The target was a reductive dehalogenase domain-containing protein, possibly just one domain of it. Its site combined exposed hydrophobic side chains on helices with neighbouring loops and a polar rim. The binder was a 126-residue nanobody, numbered sequentially along the chain, as is the target. All structures and binding changes were computed, and none was measured.

Target sequence: MFKYAMVFTVEMKKTAIEQAPSKKTIQEIFRTYYELGRAVNLISDFLREKGFNAQAIPAIGSNLNLTVMARDAGLGGFGKNGLLITPDYGPSVRLAAVLTDIENLPVNQRLDYDWLPDFCATCHACVKKCPAQAIYEKPMICKDGSEQHIDYKKCAVPFSKQHGCTVCIKECAFFKSDYKKIAAAYIRKEKAAK

Starting nanobody: DVQLVESGGGLVQAGGSLRLSCAASGFTESFPFAYWGRQAPGKGREWVSGIDNDDTIIAYASSVKGRFTISRDNAKNTLYLQMNNLKPEDTALYYCVKDNDFFGILFFFLAAFMYWGQGTQVTVSS

Backbone model:
């Protein structure tokens, strides 16, 4: 039984994602699959060498919802398109994890991400720019209580025709501009409106 | 019924070659992305190679680049991995991975193999 998860991000390079959709974008997606998967395997091996149970969860090879795990670990919050929005890289990250039975792992103070849904309610960039019109304005609630932010059947069509797609990342405000700048401006706007 | 069946593994001496096949059935669409992964004894799963929907974007793990070639035959719904100049460190159980109906950044770029067959064992002796 694994009691803890360590969740990891790596940037998908801005210069590759801003060219979406493109061959360079897909090459970056594949590169980050490989590099982050290798990293979590090395970490898992190290923990097992130290006598802990550990299981690497690379982006390829898991049914676990890495985005929810990353939110719960405090790495970011969800945007309207369901992507993890991180302070350092916006939505332009790849995720992986290591499950472990090591105890007393430090838990960092979480930043407040509860403002993101309110911000995204007035920002329609990903909805408007999605080539498939696949992103819901409000997420659908699935039978199991989970949220579905994207109609994946619609998303699949231009994805197949355009050598993949990351337009929803490229067009996100948190990709185009600095997270801290947007957060600070939003907080000032909310205080002034009182 | 969705099924992935890997074949073509076996015992080979270092420097040898093998060609792996992955036959897919029960899918209504072609592979939009397809991957080969492997798992060596006592190690975690490793991404080996991927191919996009029209075969124009192909990527390899650095440890196999120049030695392995991914390809597919959409008419037969079959994915291939040609492995040349095999090394003992290539010894692993090899799996193909198909993402059936999910695309997009949110779920399957971030998360997972959708289907993972039983695998085919490749053993490279020194």

In the starting model, nanobody F33, Y35, W47, I57 and A59 covered a hydrophobic patch formed by target I26, F30, Y34, I60 and F159. Nanobody D52 and N53 hydrogen-bonded to target H163 and the S160 backbone, respectively. This design was the first lead, and every substitution below was made in the nanobody.

Trial 1 combined I51M and I57Y in CDR2 with A112Y in CDR3. Predicted affinity declined sharply from the current lead. I57 had nestled against target K23, I26, Q27 and F30, whereas I51 and A112 only grazed the target. A tyrosine may have been too large for that niche, but the variant could not be placed reliably and no substitution was isolated.

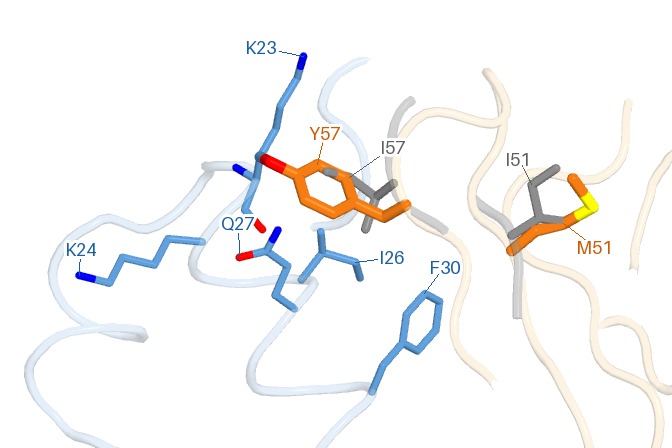
I57Y and I51M near target K23, I26, Q27 and F30, with old side chains in gray, new ones in orange and target residues in blue. These views use one predicted model apiece and draw its polar contacts as dashes; the text counts only contacts that most of the models share.

Trial 2 paired I57Y with F103L and F109I in CDR3. Carrying these, the binder was predicted to interact more weakly than the current lead. F103 had rested on target A156, and F109 had no regular partner. The pose was again uncertain; I57Y was common to both setbacks, which was suggestive but not conclusive.

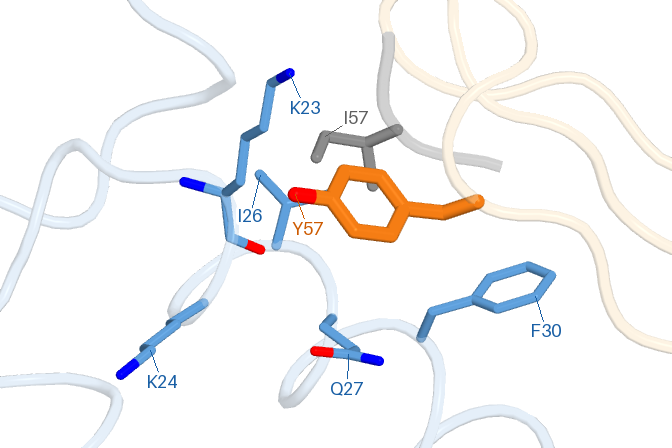
I57Y beside target K23, I26, Q27 and F30.

Trial 3 set F109D, L110E and A112Q against the current lead, and the predicted advantage went to the lead by a wide margin. The original residues had made little contact, with L110 just brushing target A59 and L66. Acidic groups may have been costly near that nonpolar surface, though no dependable pose emerged to confirm it.

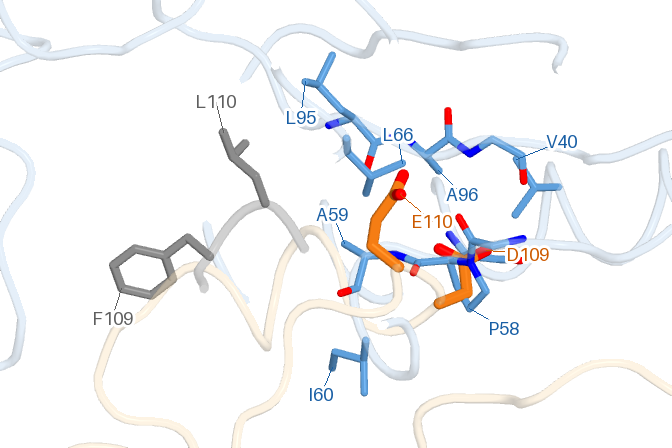
L110E and F109D overlaid on the earlier design's pose, with target P58, A59, I60 and L66.

In trial 4, the D52P, G104Y, A112L variant looked, by prediction, like a far worse binder than the current lead. Proline could not supply the side-chain hydrogen bond from D52 to target H163, and replacing G104 may have restricted CDR3. With the binding mode unresolved, neither explanation could be singled out.

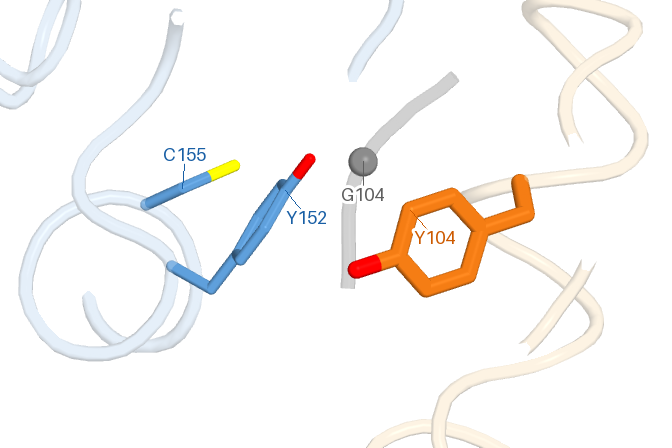
G104Y overlaid on the earlier design's pose, near target Y152 and C155.

Trial 5 made the CDR3 substitution A111L, and predicted affinity stayed about level with the current lead. Alanine had skimmed target S62, while leucine lay against S62, N63 and L64. Added nonpolar surface may have been worth little on this partly polar loop, and A111 was retained.

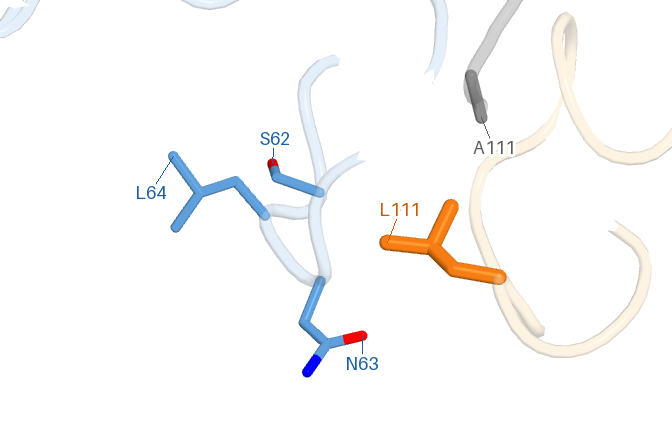
A111L by target S62, N63 and L64, with the old binder overlaid on the new pose.

Carrying I105Y in trial 6, the binder formed a modelled interaction that roughly matched the current lead's. This CDR3 position left target T166 and I169 for Y33, L66 and R94, and the shifted pose brought nanobody Y35 onto target Y33. One set of contacts had apparently been traded for another of similar value, and I105 stayed.

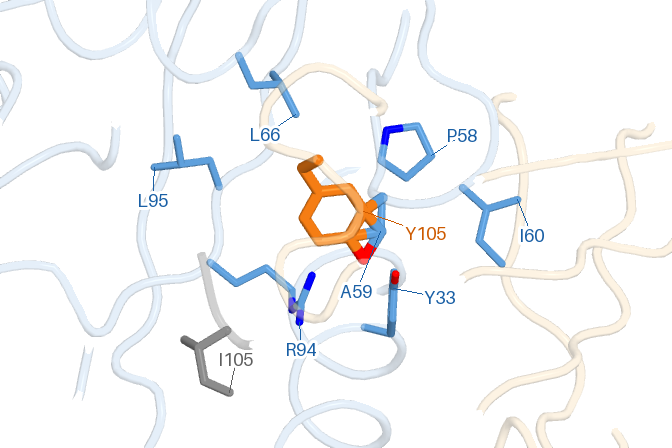
I105Y among target Y33, L66 and R94, with the old binder overlaid on the new pose.

Trial 7 compared D54S, F109L and F113L with the current lead, and the prediction favored the lead. Position 54 in CDR2 stayed at the fringe of target H163, and position 113 in CDR3 still lacked a steady partner. As the pose moved, L109 reached target N65 and nanobody F103 reached target I29. These contacts did not explain the decline.

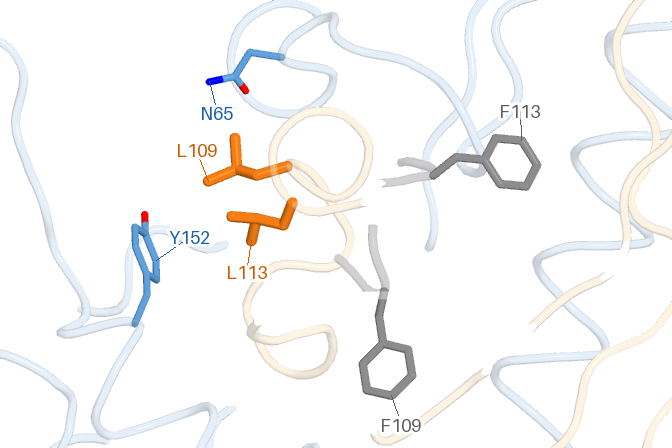
F109L and F113L with target N65 and Y152, the old binder overlaid on the new pose.

In trial 8, the D54Y variant looked like a worse binder than the current lead in the prediction. The aspartate had only grazed target H163, yet replacing it alone left the pose uncertain. A bulky ring may have suited this polar rim poorly, or the aspartate may have helped shape CDR2.

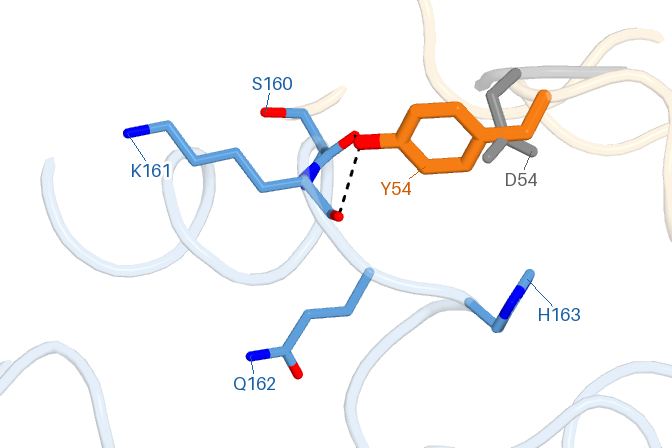
D54Y near target S160, K161, Q162 and H163.

Trial 9 brought together Y35K in CDR1 with I105F and L106Y in CDR3. Computed affinity fell far below that of the current lead. Y35 had lain against target F30 and I60, I105 against T166 and I169, and L106 loosely near N81, G82 and L83. Placing a charge by the hydrophobic patch was a plausible cause, but without a trustworthy pose the enlarged CDR3 residues were also suspects.

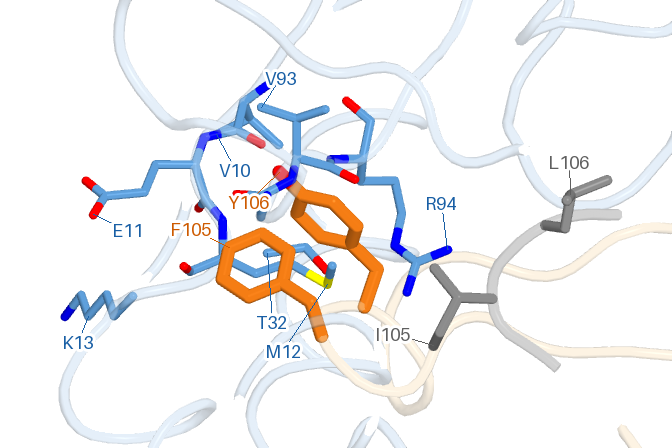
L106Y and I105F overlaid on the earlier design's pose, with target V10, M12, V93 and R94.

Trial 10 introduced P32S and F33M in CDR1 and F108Y in CDR3. Carrying them, the binder was predicted to interact more strongly than the current lead. Where proline had only brushed target S160, serine sat against it and hydrogen-bonded to its backbone. Flexible M33 kept the phenylalanine's contacts with target I26 and F159 and added F30, while Y108 settled on target G82 and L83 where F108 had no steady partner.

The pose shifted, and nanobody N53 gained a hydrogen bond to the target K161 backbone. Any of the three substitutions could have contributed, and all were carried forward in the new lead.

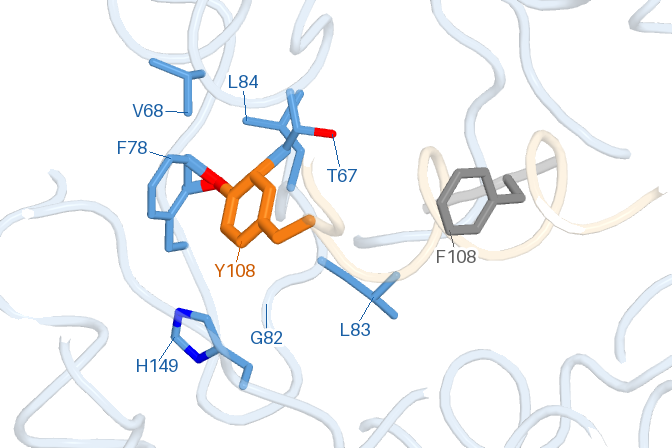
F108Y near target G82, L83 and L84, with the old binder overlaid on the new pose.

Trial 11 set D54K, F103Y and L106I against the current lead, which held a large predicted advantage. In the lead, F103 leaned on target Y152, L106 skirted T166 and I169, and D54 lay near H163. The charge reversal was the most drastic chemical change, but the variant had no reliable placement from which to assign a cause.

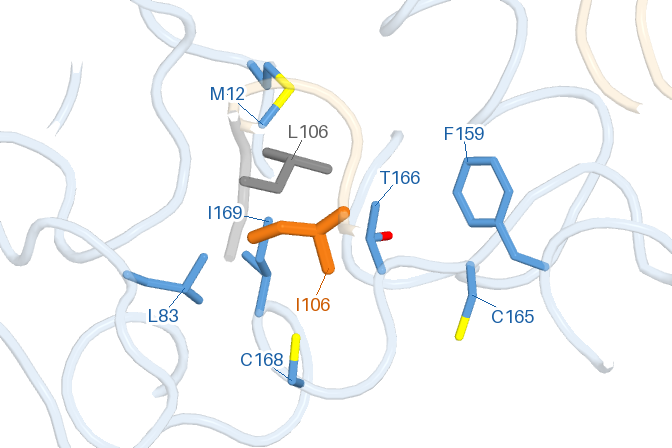
L106I overlaid on the earlier design's pose, near target L83, T166 and I169.

In trial 12, the F102L, F109L, A112G variant was predicted to be a better binder than the current lead. L102 met target C155, where the phenylalanine had no lasting contact, and the changed pose brought nanobody I105 onto target L83. Position 109 remained marginal, and position 112 still had no steady partner.

Smaller side chains may have let CDR3 settle more comfortably, consistent with the declines in every variant that enlarged position 112. None was isolated, however, and F109L had also appeared in the weaker trial 7. All three joined the lead.

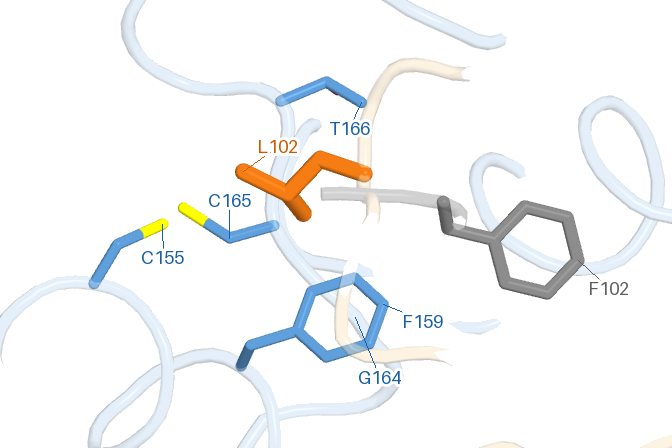
F102L near target C155, F159 and T166, with the old binder overlaid on the new pose.

Trial 13 made the CDR3 substitution D99Y, and predicted affinity dropped steeply from the current lead. The aspartate had hydrogen-bonded to target Y33; the tyrosine lay on F159 instead, and nanobody V97 lost contact with target I60. The aromatic contact apparently could not make up for losing a short polar side chain here.

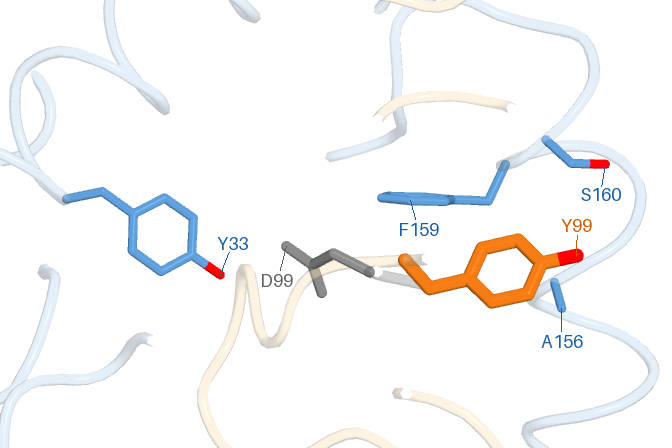
D99Y with target Y33, A156, F159 and S160.

Carrying N53T, D54T and D99M in trial 14, the binder formed a much weaker modelled interaction than the current lead. N53 had hydrogen-bonded to the target K161 and H163 backbones and the H163 side chain, whereas T53 merely rested on S160. T54 picked up a hydrogen bond to H163, but M99 gave up the one to target Y33.

In the shifted pose, nanobody S32 and T56 also came away from target S160 and K23. The loss of polar anchors probably mattered, and D99M alone might have sufficed, given the D99Y result.

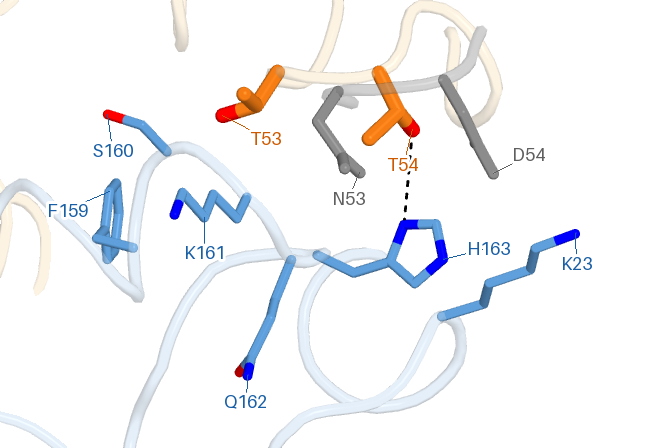
N53T and D54T near target K23, S160, K161 and H163.

Trial 15 compared L109I with the current lead, and predicted binding was essentially a tie. The side chain exchanged a glancing contact with target Y152 for equally light ones with L64, N65 and L66, while nanobody N53 gained a hydrogen bond to the target S160 backbone. This peripheral position seemed indifferent to the isomer, and L109 was kept.

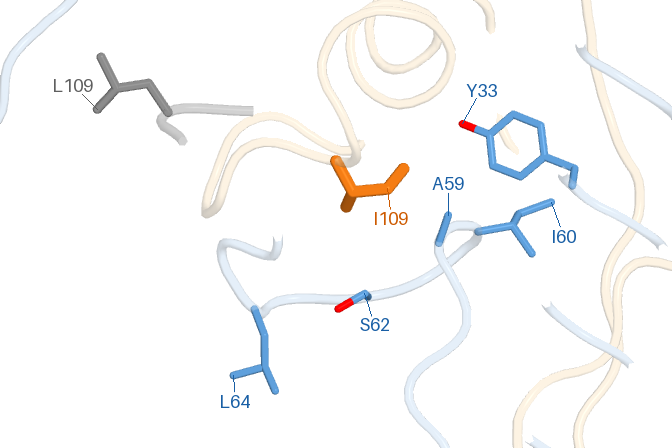
L109I near target A59, S62 and L64, with the old binder overlaid on the new pose.

In trial 16, the Y35I variant looked, by prediction, like a better binder than the current lead. Tyrosine had pressed against target F30, Y33 and I60, yet isoleucine made no steady contact. The pose shifted: nanobody F107 reached target Y33, and nanobody G112 formed a backbone-to-backbone hydrogen bond with target S62, while nanobody V97 and I105 left target I60 and L83. The smaller, still nonpolar residue may have made room for CDR3 without the charge that Y35K had introduced. Y35I was kept.

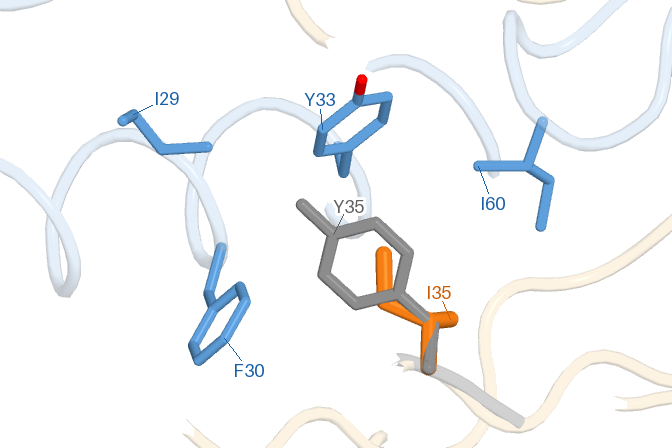
Y35I with target I29, F30, Y33 and I60.

The best design overall carried P32S, F33M, Y35I, F102L, F108Y, F109L and A112G. It was predicted to bind far better than the start, with moderate confidence in the modelled interface.

Final nanobody: DVQLVESGGGLVQAGGSLRLSCAASGFTESFSMAIWGRQAPGKGREWVSGIDNDDTIIAYASSVKGRFTISRDNAKNTLYLQMNNLKPEDTALYYCVKDNDLFGILFYLLAGFMYWGQGTQVTVSS

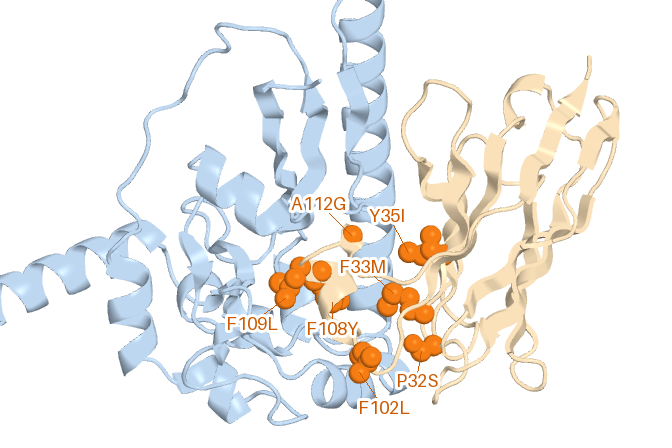
The final complex, with the target in pale blue, the binder in pale orange and side chains that differ from the start as orange spheres.

The predictions favored nonpolar coverage of target I26, F30, Y33, Y34, I60 and F159, supplied by nanobody M33, W47, I57, A59 and F107. Around it, they favored short polar residues: nanobody D52 and N53 at target H163, D54 and T56 at target K23, and small S32 against target S160. The unvaried framework added a salt bridge from nanobody K43 to target D45 and hydrogen bonds from nanobody R45 to target N41 and G61.

In CDR3, the favored design had aliphatic residues at 102, 105 and 109 against target L83, I150, Y152, K153 and C155, with Y108 on target M12 and T166 and glycine at 112 beside target S62. The clearest single-substitution lessons were to prefer isoleucine to tyrosine at nanobody position 35 and to avoid tyrosine in place of D54 or D99. Combined substitutions argued more tentatively against bulk at 57 and 112 and charge at 35, 109 and 110. Extra side-chain contact alone did not ensure better predicted binding.